# Changing a nanobody against a DUF503 domain-containing protein

The target, a DUF503 domain-containing protein from Chloroflexota: MPIGSALVELEIPASNSLKDKRRVVKSVIARLRHRYNLAVAEVDSLDEWHRATIMLVTVANSSGYAHGLLEKAVDDLASWRLDCVIAAYEIEIW

The starting nanobody, numbered sequentially rather than by an antibody scheme: QVQLVESGGGLVQPGRSLRLSCAASGYTLDDPSAAWYRQAPGKQRELVASILKGDRTYYADSVKGRFTISRDNGKNTVYLQMNSLKPEDTAVYYCNVGLGRYWGQGTQVTVSS

Co-folded model of the target and the binder:
Amino acid sequence: MPIGSALVELEIPASNSLKDKRRVVKSVIARLRHRYNLAVAEVDSLDEWHRATIMLVTVANSSGYAHGLLEKAVDDLASWRLDCVIAAYEIEIW
Amino acid sequence: QVQLVESGGGLVQPGRSLRLSCAASGYTLDDPSAAWYRQAPGKQRELVASILKGDRTYYADSVKGRFTISRDNGKNTVYLQMNSLKPEDTAVYYCNVGLGRYWGQGTQVTVSS
Repeated sequence: MPIGSALVELEIPASNSLKDKRRVVKSVIARLRHRYNLAVAEVDSLDEWHRATIMLVTVANSSGYAHGLLEKAVDDLASWRLDCVIAAYEIEIW
Repeated sequence: QVQLVESGGGLVQPGRSLRLSCAASGYTLDDPSAAWYRQAPGKQRELVASILKGDRTYYADSVKGRFTISRDNGKNTVYLQMNSLKPEDTAVYYCNVGLGRYWGQGTQVTVSS
């Protein structure tokens, strides 16, 4: 089970445009990539002004490590003050 | 066969409290994320509160200190305690689970003199 993914739903309540939303999402993605060995992309809700769906992906030699890394990344994201709120997330190990 | 049934809405005076409930069937609320959203007439639906794995909670700035999200896994139910209600809290309130897949029918909350 070497691949882990986290699907994260973000709400961006102060956003007034797609440009505002994308600025917040880019900041989130950049910080996640900086702090962790993760592939990160916005994968859904691309046309919504207040909502973004991002996916985090990692590969590891154990399911426990992959899951732990993803939980830590989500926990850190939740603690960062990046003008977004986590509405939901789920982790899957492949 | 997932069903979410919201209840507890109503007409109340400013400063009063309401408790919304979202009872789930066909979906287990023990660990997955759940959220309350609201939509006022002519406005976009907005996140009010979410409860995440491990009962970590988040709130919109407009409701912090006044609203509390919680869940009772024994009753498979998510709650929103709404205190110190204001006219601007008037909206239809929706429960959401399953990463946006499952929504309740909504329950109306009206705060008016």

Every structure and binding outcome here comes from a computed prediction, and none is measured.

## Candidate 1: p.Arg56Phe

Would p.Arg56Phe, in the nanobody's CDR2, disrupt binding to the target?

Prediction: Yes, binding is expected to be severely disrupted. In the starting design, Arg56 forms a salt bridge with target Asp75 and rests against target Ala78, both helix residues. Phenylalanine has no charge to pair with the aspartate, a likely cause of the loss, although the variant cannot be placed reliably on the target. The starting design remains the current lead.

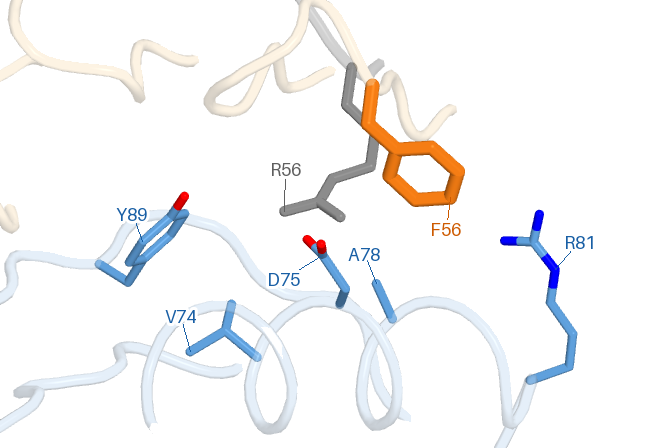
The p.Arg56Phe change, with the old side chain in gray, the new one in orange, and target residues including Asp75 and Ala78 in blue. In every panel, a dashed line is a polar contact in that particular model; a bond that most other predictions lack is treated as absent in the text.

## Candidate 2: p.Ser50Glu

Suppose p.Ser50Glu is introduced into CDR2. What happens to binding?

Prediction: Modelled binding decreases sharply. Ser50 hydrogen-bonds to the backbone of target Ile86 and sits against target Ala87. No dependable bound structure emerges with glutamate. A small hydroxyl plausibly fits this close approach to a strand, where a longer, charged side chain would be crowded and poorly hydrated. The change is dropped.

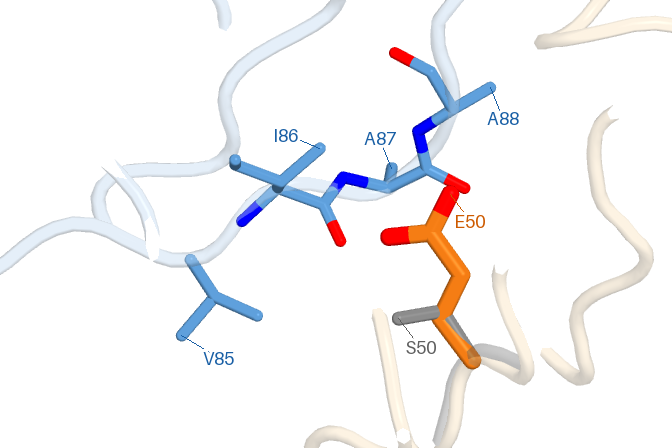
The p.Ser50Glu variant laid onto the current lead's pose, beside target Val85, Ile86, Ala87 and Ala88.

## Candidate 3: p.Ser33Asn and p.Arg56Lys

Is the variant with p.Ser33Asn and p.Arg56Lys an improvement over the current lead for binding the target?

Prediction: No, it is a step backward in computed binding. Ser33, in CDR1, contacts target Ala88 and hydrogen-bonds to the backbone of target Tyr89. Asparagine may be too bulky there, while lysine keeps the charge of Arg56 but may reach target Asp75 less well. The new contacts are uncertain, and the two effects cannot be separated. Neither change is kept.

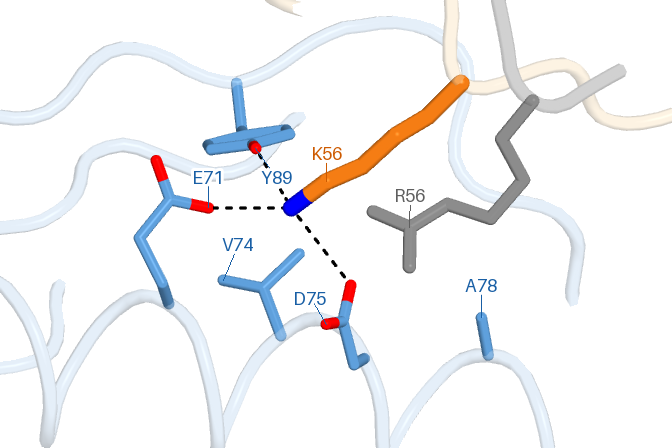
The p.Arg56Lys change near target Glu71, Asp75 and Ala78.

## Candidate 4: p.Leu52His

Would p.Leu52His, in CDR2, disrupt binding?

Prediction: Yes, predicted binding is badly disrupted. Leu52 lies against target Ile86. Histidine is flatter and more polar, so it probably makes a poor substitute in this nonpolar contact, though its own placement is unresolved. The current lead keeps Leu52.

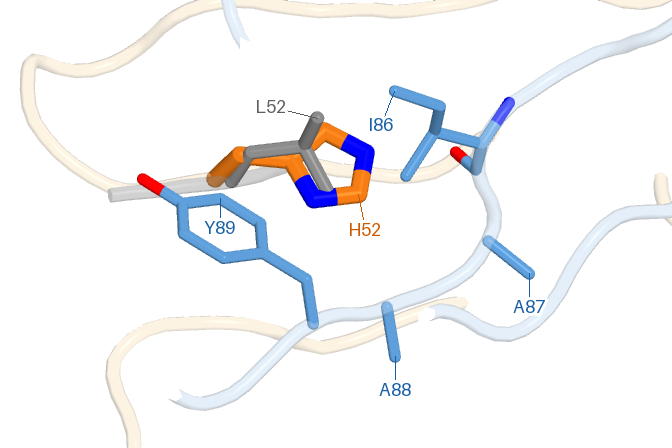
The p.Leu52His variant superimposed on the current lead's pose, with target Ile86 through Tyr89.

## Candidate 5: p.Leu99Gly

If p.Leu99Gly is introduced into CDR3, what happens to binding?

Prediction: Binding is expected to fall steeply. Leu99 spans two target strands, touching Leu7 and Glu9 on one and Ala88, Tyr89 and Glu90 on the other. The glycine variant yields no trustworthy complex. Removing the side chain presumably uncovers this patch and may also loosen the loop. Leu99 stays.

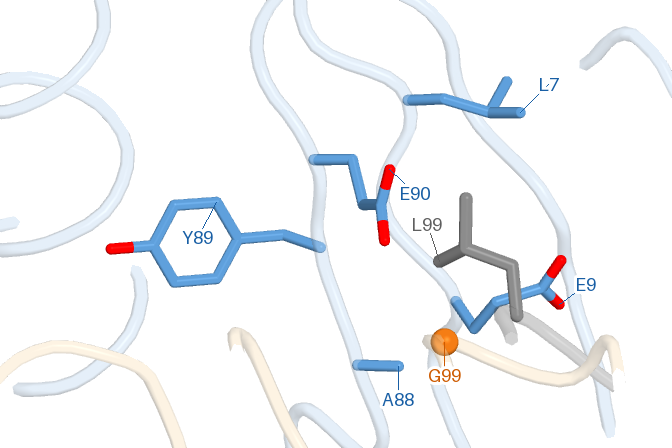
The p.Leu99Gly variant laid onto the current lead's pose, facing target Leu7, Glu9, Ala88, Tyr89 and Glu90.

## Candidate 6: p.Ser50Asp and p.Tyr58Val

Does the CDR2 pair p.Ser50Asp and p.Tyr58Val improve on the current lead?

Prediction: No, modelled binding takes a large step backward. Aspartate brings a negative charge to where Ser50 bonds with the backbone of target Ile86. Valine is much shorter than Tyr58, which reaches target Ala78 and Val85. Either change could do harm, and the complex is too uncertain to show what replaces those contacts. Both are discarded.

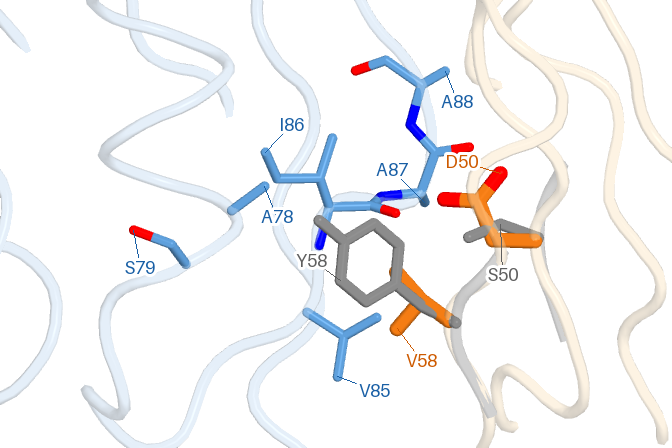
The p.Ser50Asp and p.Tyr58Val changes overlaid on the current lead's pose, near target Ala78, Val85, Ile86 and Ala87.

## Candidate 7: p.Leu99Ser

Would p.Leu99Ser disrupt binding to the target?

Prediction: Yes, a severe loss of binding is predicted. As with glycine, no reliable bound arrangement appears. Serine is less flexible than glycine yet also fares badly, which suggests that the main problem is the missing bulk over target Leu7 and its neighbors. The current lead is unchanged.

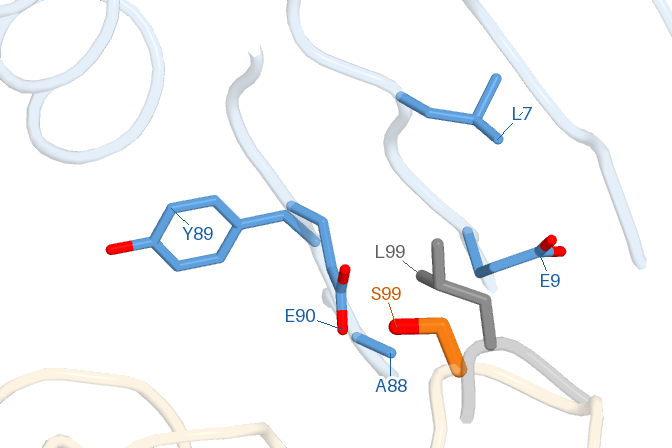
The p.Leu99Ser variant superimposed on the current lead's pose, with target Leu7, Glu9 and Ala88 through Glu90.

## Candidate 8: p.Tyr58Ile

Suppose p.Tyr58Ile is introduced alone. What happens to binding?

Prediction: Computed binding decreases. The tyrosine lying against target Ala78 and Val85 gives way to a side chain that branches close to the backbone. That shape may fit awkwardly, but without a dependable structure the contacts do not settle the cause. The change is not carried forward.

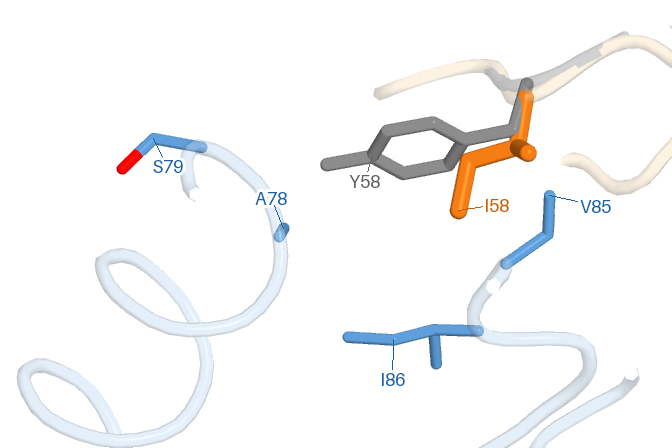
The p.Tyr58Ile variant laid onto the current lead's pose, beside target Ala78, Ser79, Val85 and Ile86.

## Candidate 9: p.Lys53Phe

Is the p.Lys53Phe variant an improvement over the current lead?

Prediction: No, it is expected to bind far less well. Lys53, in CDR2, lies against target Glu71 and Tyr89 and forms a salt bridge with the glutamate. Phenylalanine could in principle stack with the tyrosine, but no convincing complex supports this. Losing the charge pair is a likely explanation, and Lys53 is retained.

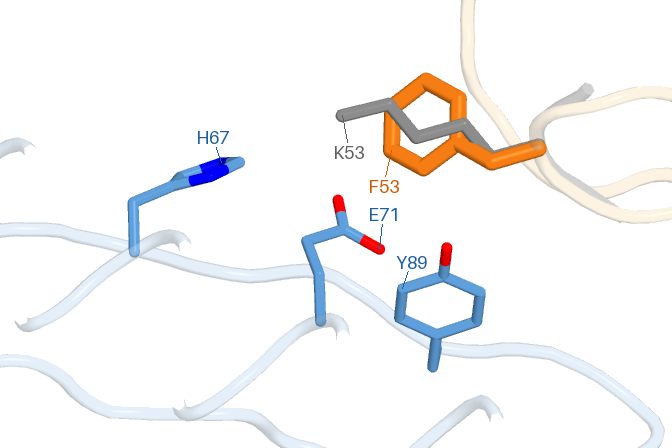
The p.Lys53Phe variant overlaid on the current lead's pose, with target His67, Glu71 and Tyr89.

## Candidate 10: p.Tyr58Trp and p.Leu99Arg

Would p.Tyr58Trp together with p.Leu99Arg disrupt binding?

Prediction: No, modelled binding looks about the same. Trp58 keeps the contact with target Val85 but loses the one with Ala78. Arg99 still lies against target Leu7, Glu9 and Glu90 and adds salt bridges to both glutamates, while giving up target Ala88 and Tyr89. The new charge pairs may offset the lost packing, although neither change is tested alone. With no clear gain, the current lead stays.

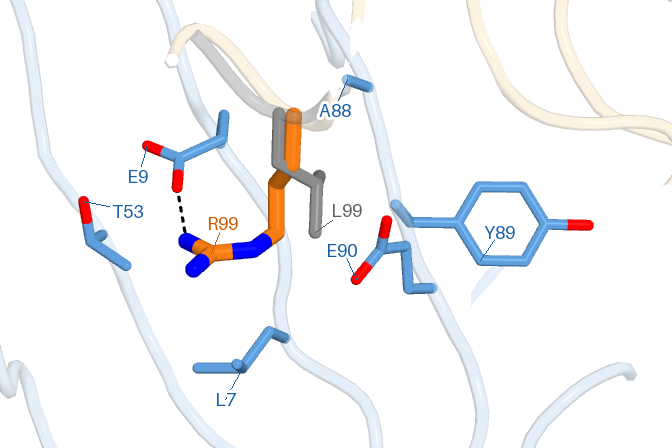
The p.Leu99Arg change among target residues including Leu7, Glu9 and Glu90.

## Candidate 11: p.Ser50Asp and p.Tyr58Lys

What happens to binding when p.Ser50Asp and p.Tyr58Lys are introduced together?

Prediction: A large decrease in binding is expected. Both changes put charges where the current lead meets uncharged target residues: Ile86 and Ala87 for Ser50, and Ala78 and Val85 for Tyr58. Burying an unpaired charge is costly and may explain the result, but the variant's position on the target is unclear. Neither change is kept.

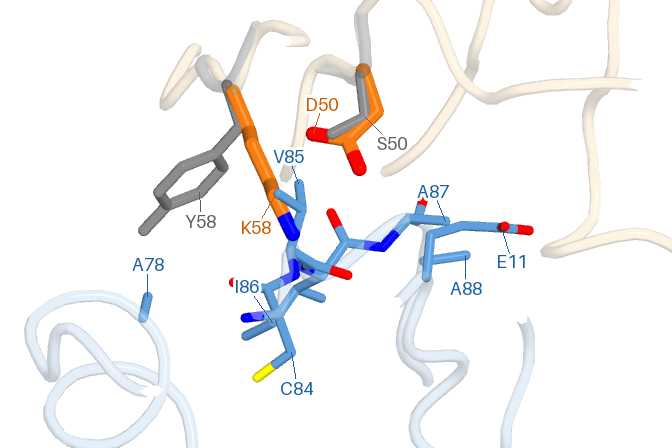
The p.Ser50Asp and p.Tyr58Lys changes laid onto the current lead's pose, near target Glu11, Ala78 and Val85 through Ala88.

## Candidate 12: p.Ser50Asp

Is p.Ser50Asp on its own an improvement over the current lead?

Prediction: No, it is a major step backward in predicted binding. Aspartate alone leaves no credible complex, so it could account for the losses in candidates 6 and 11, which therefore say little about position 58. A carboxylate cannot donate a hydrogen bond as serine can, and it probably sits poorly against the backbone of target Ile86. Ser50 stays.

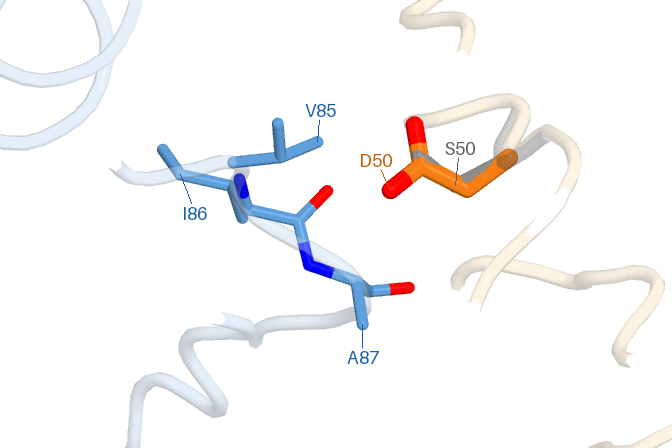
The p.Ser50Asp variant superimposed on the current lead's pose, beside target Val85, Ile86 and Ala87.

## Candidate 13: p.Leu52Met and p.Lys53Arg

Would p.Leu52Met with p.Lys53Arg disrupt binding?

Prediction: Yes, computed binding weakens. Methionine is nonpolar like the leucine that touches target Ile86, and arginine is positive like the lysine that pairs with target Glu71. Even so, the new contacts cannot be established. Shape may matter as well as chemical class at one or both of these CDR2 positions. Both changes are dropped.

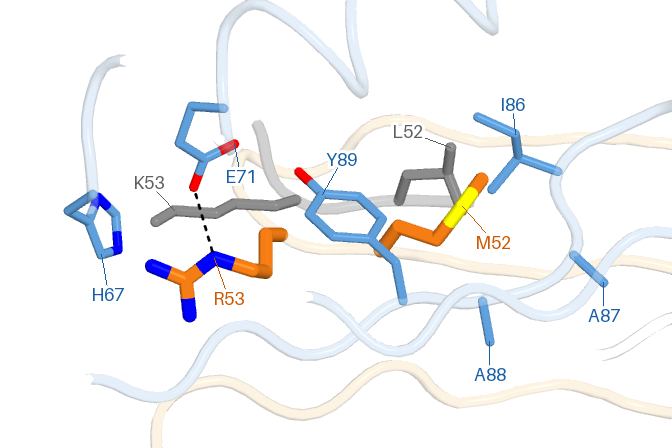
The p.Leu52Met and p.Lys53Arg changes near target His67, Glu71, Ile86 and Tyr89.

## Candidate 14: p.Pro32Arg

Suppose p.Pro32Arg is introduced into CDR1. What happens to binding?

Prediction: Modelled binding increases. Pro32 makes no consistent contact with the target, whereas Arg32 reaches target Glu90. Elsewhere, nanobody Arg56 gains a hydrogen bond to the backbone of target Asp75. A long, positive side chain plausibly suits this acidic spot, although no salt bridge appears, and removing proline may also let the loop settle differently. This candidate becomes the current lead.

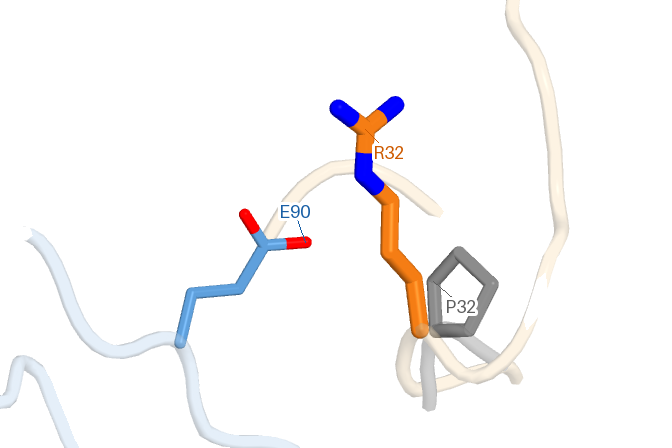
The p.Pro32Arg change beside target Glu90.

## Candidate 15: p.Leu99His

Is adding p.Leu99His an improvement over the current lead, which now carries Arg32?

Prediction: No, it is a step backward in expected binding. His99 keeps contact with target Leu7, Glu9, Tyr89 and Glu90 and adds a hydrogen bond to Glu9, but it no longer touches target Ala88. Nanobody Arg56 also loses its bond to the backbone of target Asp75. The new hydrogen bond apparently does not make up for these losses. Leu99 is retained.

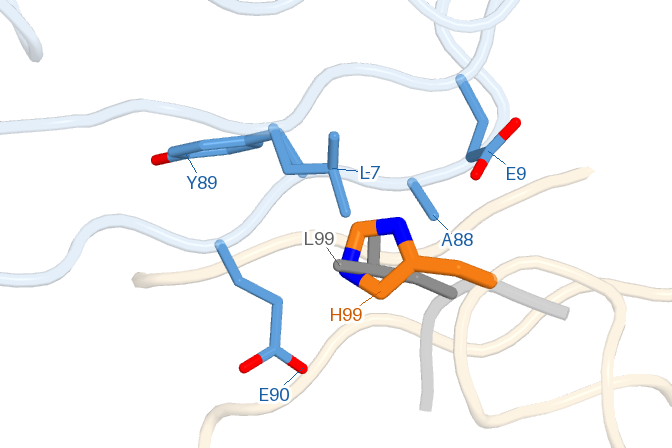
The p.Leu99His change with target Leu7, Glu9, Ala88, Tyr89 and Glu90.

## Candidate 16: p.Tyr58Gly and p.Gly100Asp

Would p.Tyr58Gly in CDR2 and p.Gly100Asp in CDR3 disrupt binding?

Prediction: No, together they greatly enhance predicted binding. Gly100 only grazes target Arg51, whereas Asp100 forms a salt bridge with it and uses its own backbone to hydrogen-bond to target Glu9. The neighboring nanobody residue, Arg101, gains a salt bridge with target Glu90.

Meanwhile, the contact between Tyr58 and target Val85 all but vanishes with glycine. Two hydrogen bonds also go, from nanobody Lys53 to target His67 and from nanobody Arg56 to the backbone of target Asp75. The new CDR3 charge pairs may outweigh these losses, but neither change is isolated, so the gain belongs to the pair. Both are carried forward.

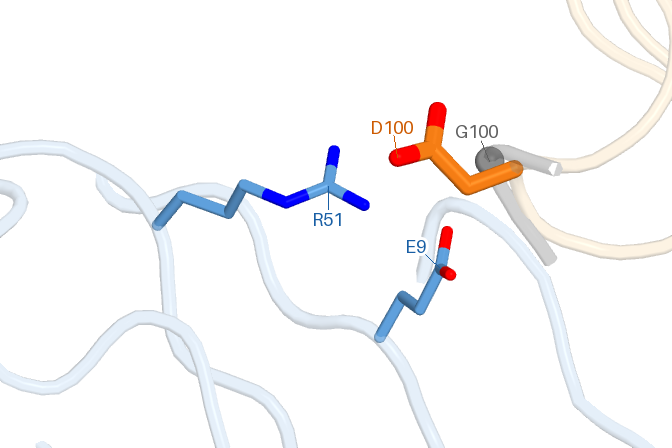
The p.Gly100Asp change beside target Glu9 and Arg51.

## The design with p.Pro32Arg, p.Tyr58Gly and p.Gly100Asp

Candidate 16 is the best design overall. It is predicted to bind far better than the starting nanobody, with moderate confidence in the modelled interface.

Its sequence: QVQLVESGGGLVQPGRSLRLSCAASGYTLDDRSAAWYRQAPGKQRELVASILKGDRTGYADSVKGRFTISRDNGKNTVYLQMNSLKPEDTAVYYCNVGLDRYWGQGTQVTVSS

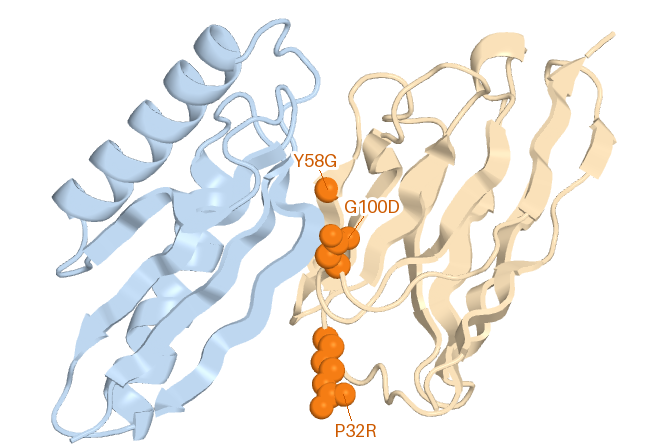
The whole final complex, with the target in pale blue, the nanobody in pale orange and the side chains that differ from the start as orange spheres.

## What this target wants from a binder

The predictions favor a close fit along the target strand from Val85 to Glu90, flanked by complementary charges. The nanobody's small Ser33 and Ser50 hydrogen-bond to that strand's backbone, while Leu52 and Leu99 supply nonpolar packing. In the framework, which no candidate varies, Leu47 lies against the same strand, and Tyr37 and Gln44 hydrogen-bond to target Glu11 and His50, respectively.

Around this core, they favor positive Lys53 and Arg56 opposite target Glu71 and Asp75, and Arg32 and Arg101 near target Glu90. Negative Asp100, facing target Arg51, is favored together with Gly58, so an aromatic ring at position 58 is dispensable in that setting.

The predictions argue against acidic residues at nanobody position 50, histidine at 52, phenylalanine at 53 or 56, and isoleucine at 58. Even the conservative swaps, tried in pairs, lower modelled binding. Position 99 appears to need a sizeable side chain with an aliphatic stretch: leucine serves, arginine holds level alongside Trp58, and glycine, serine and histidine are best avoided.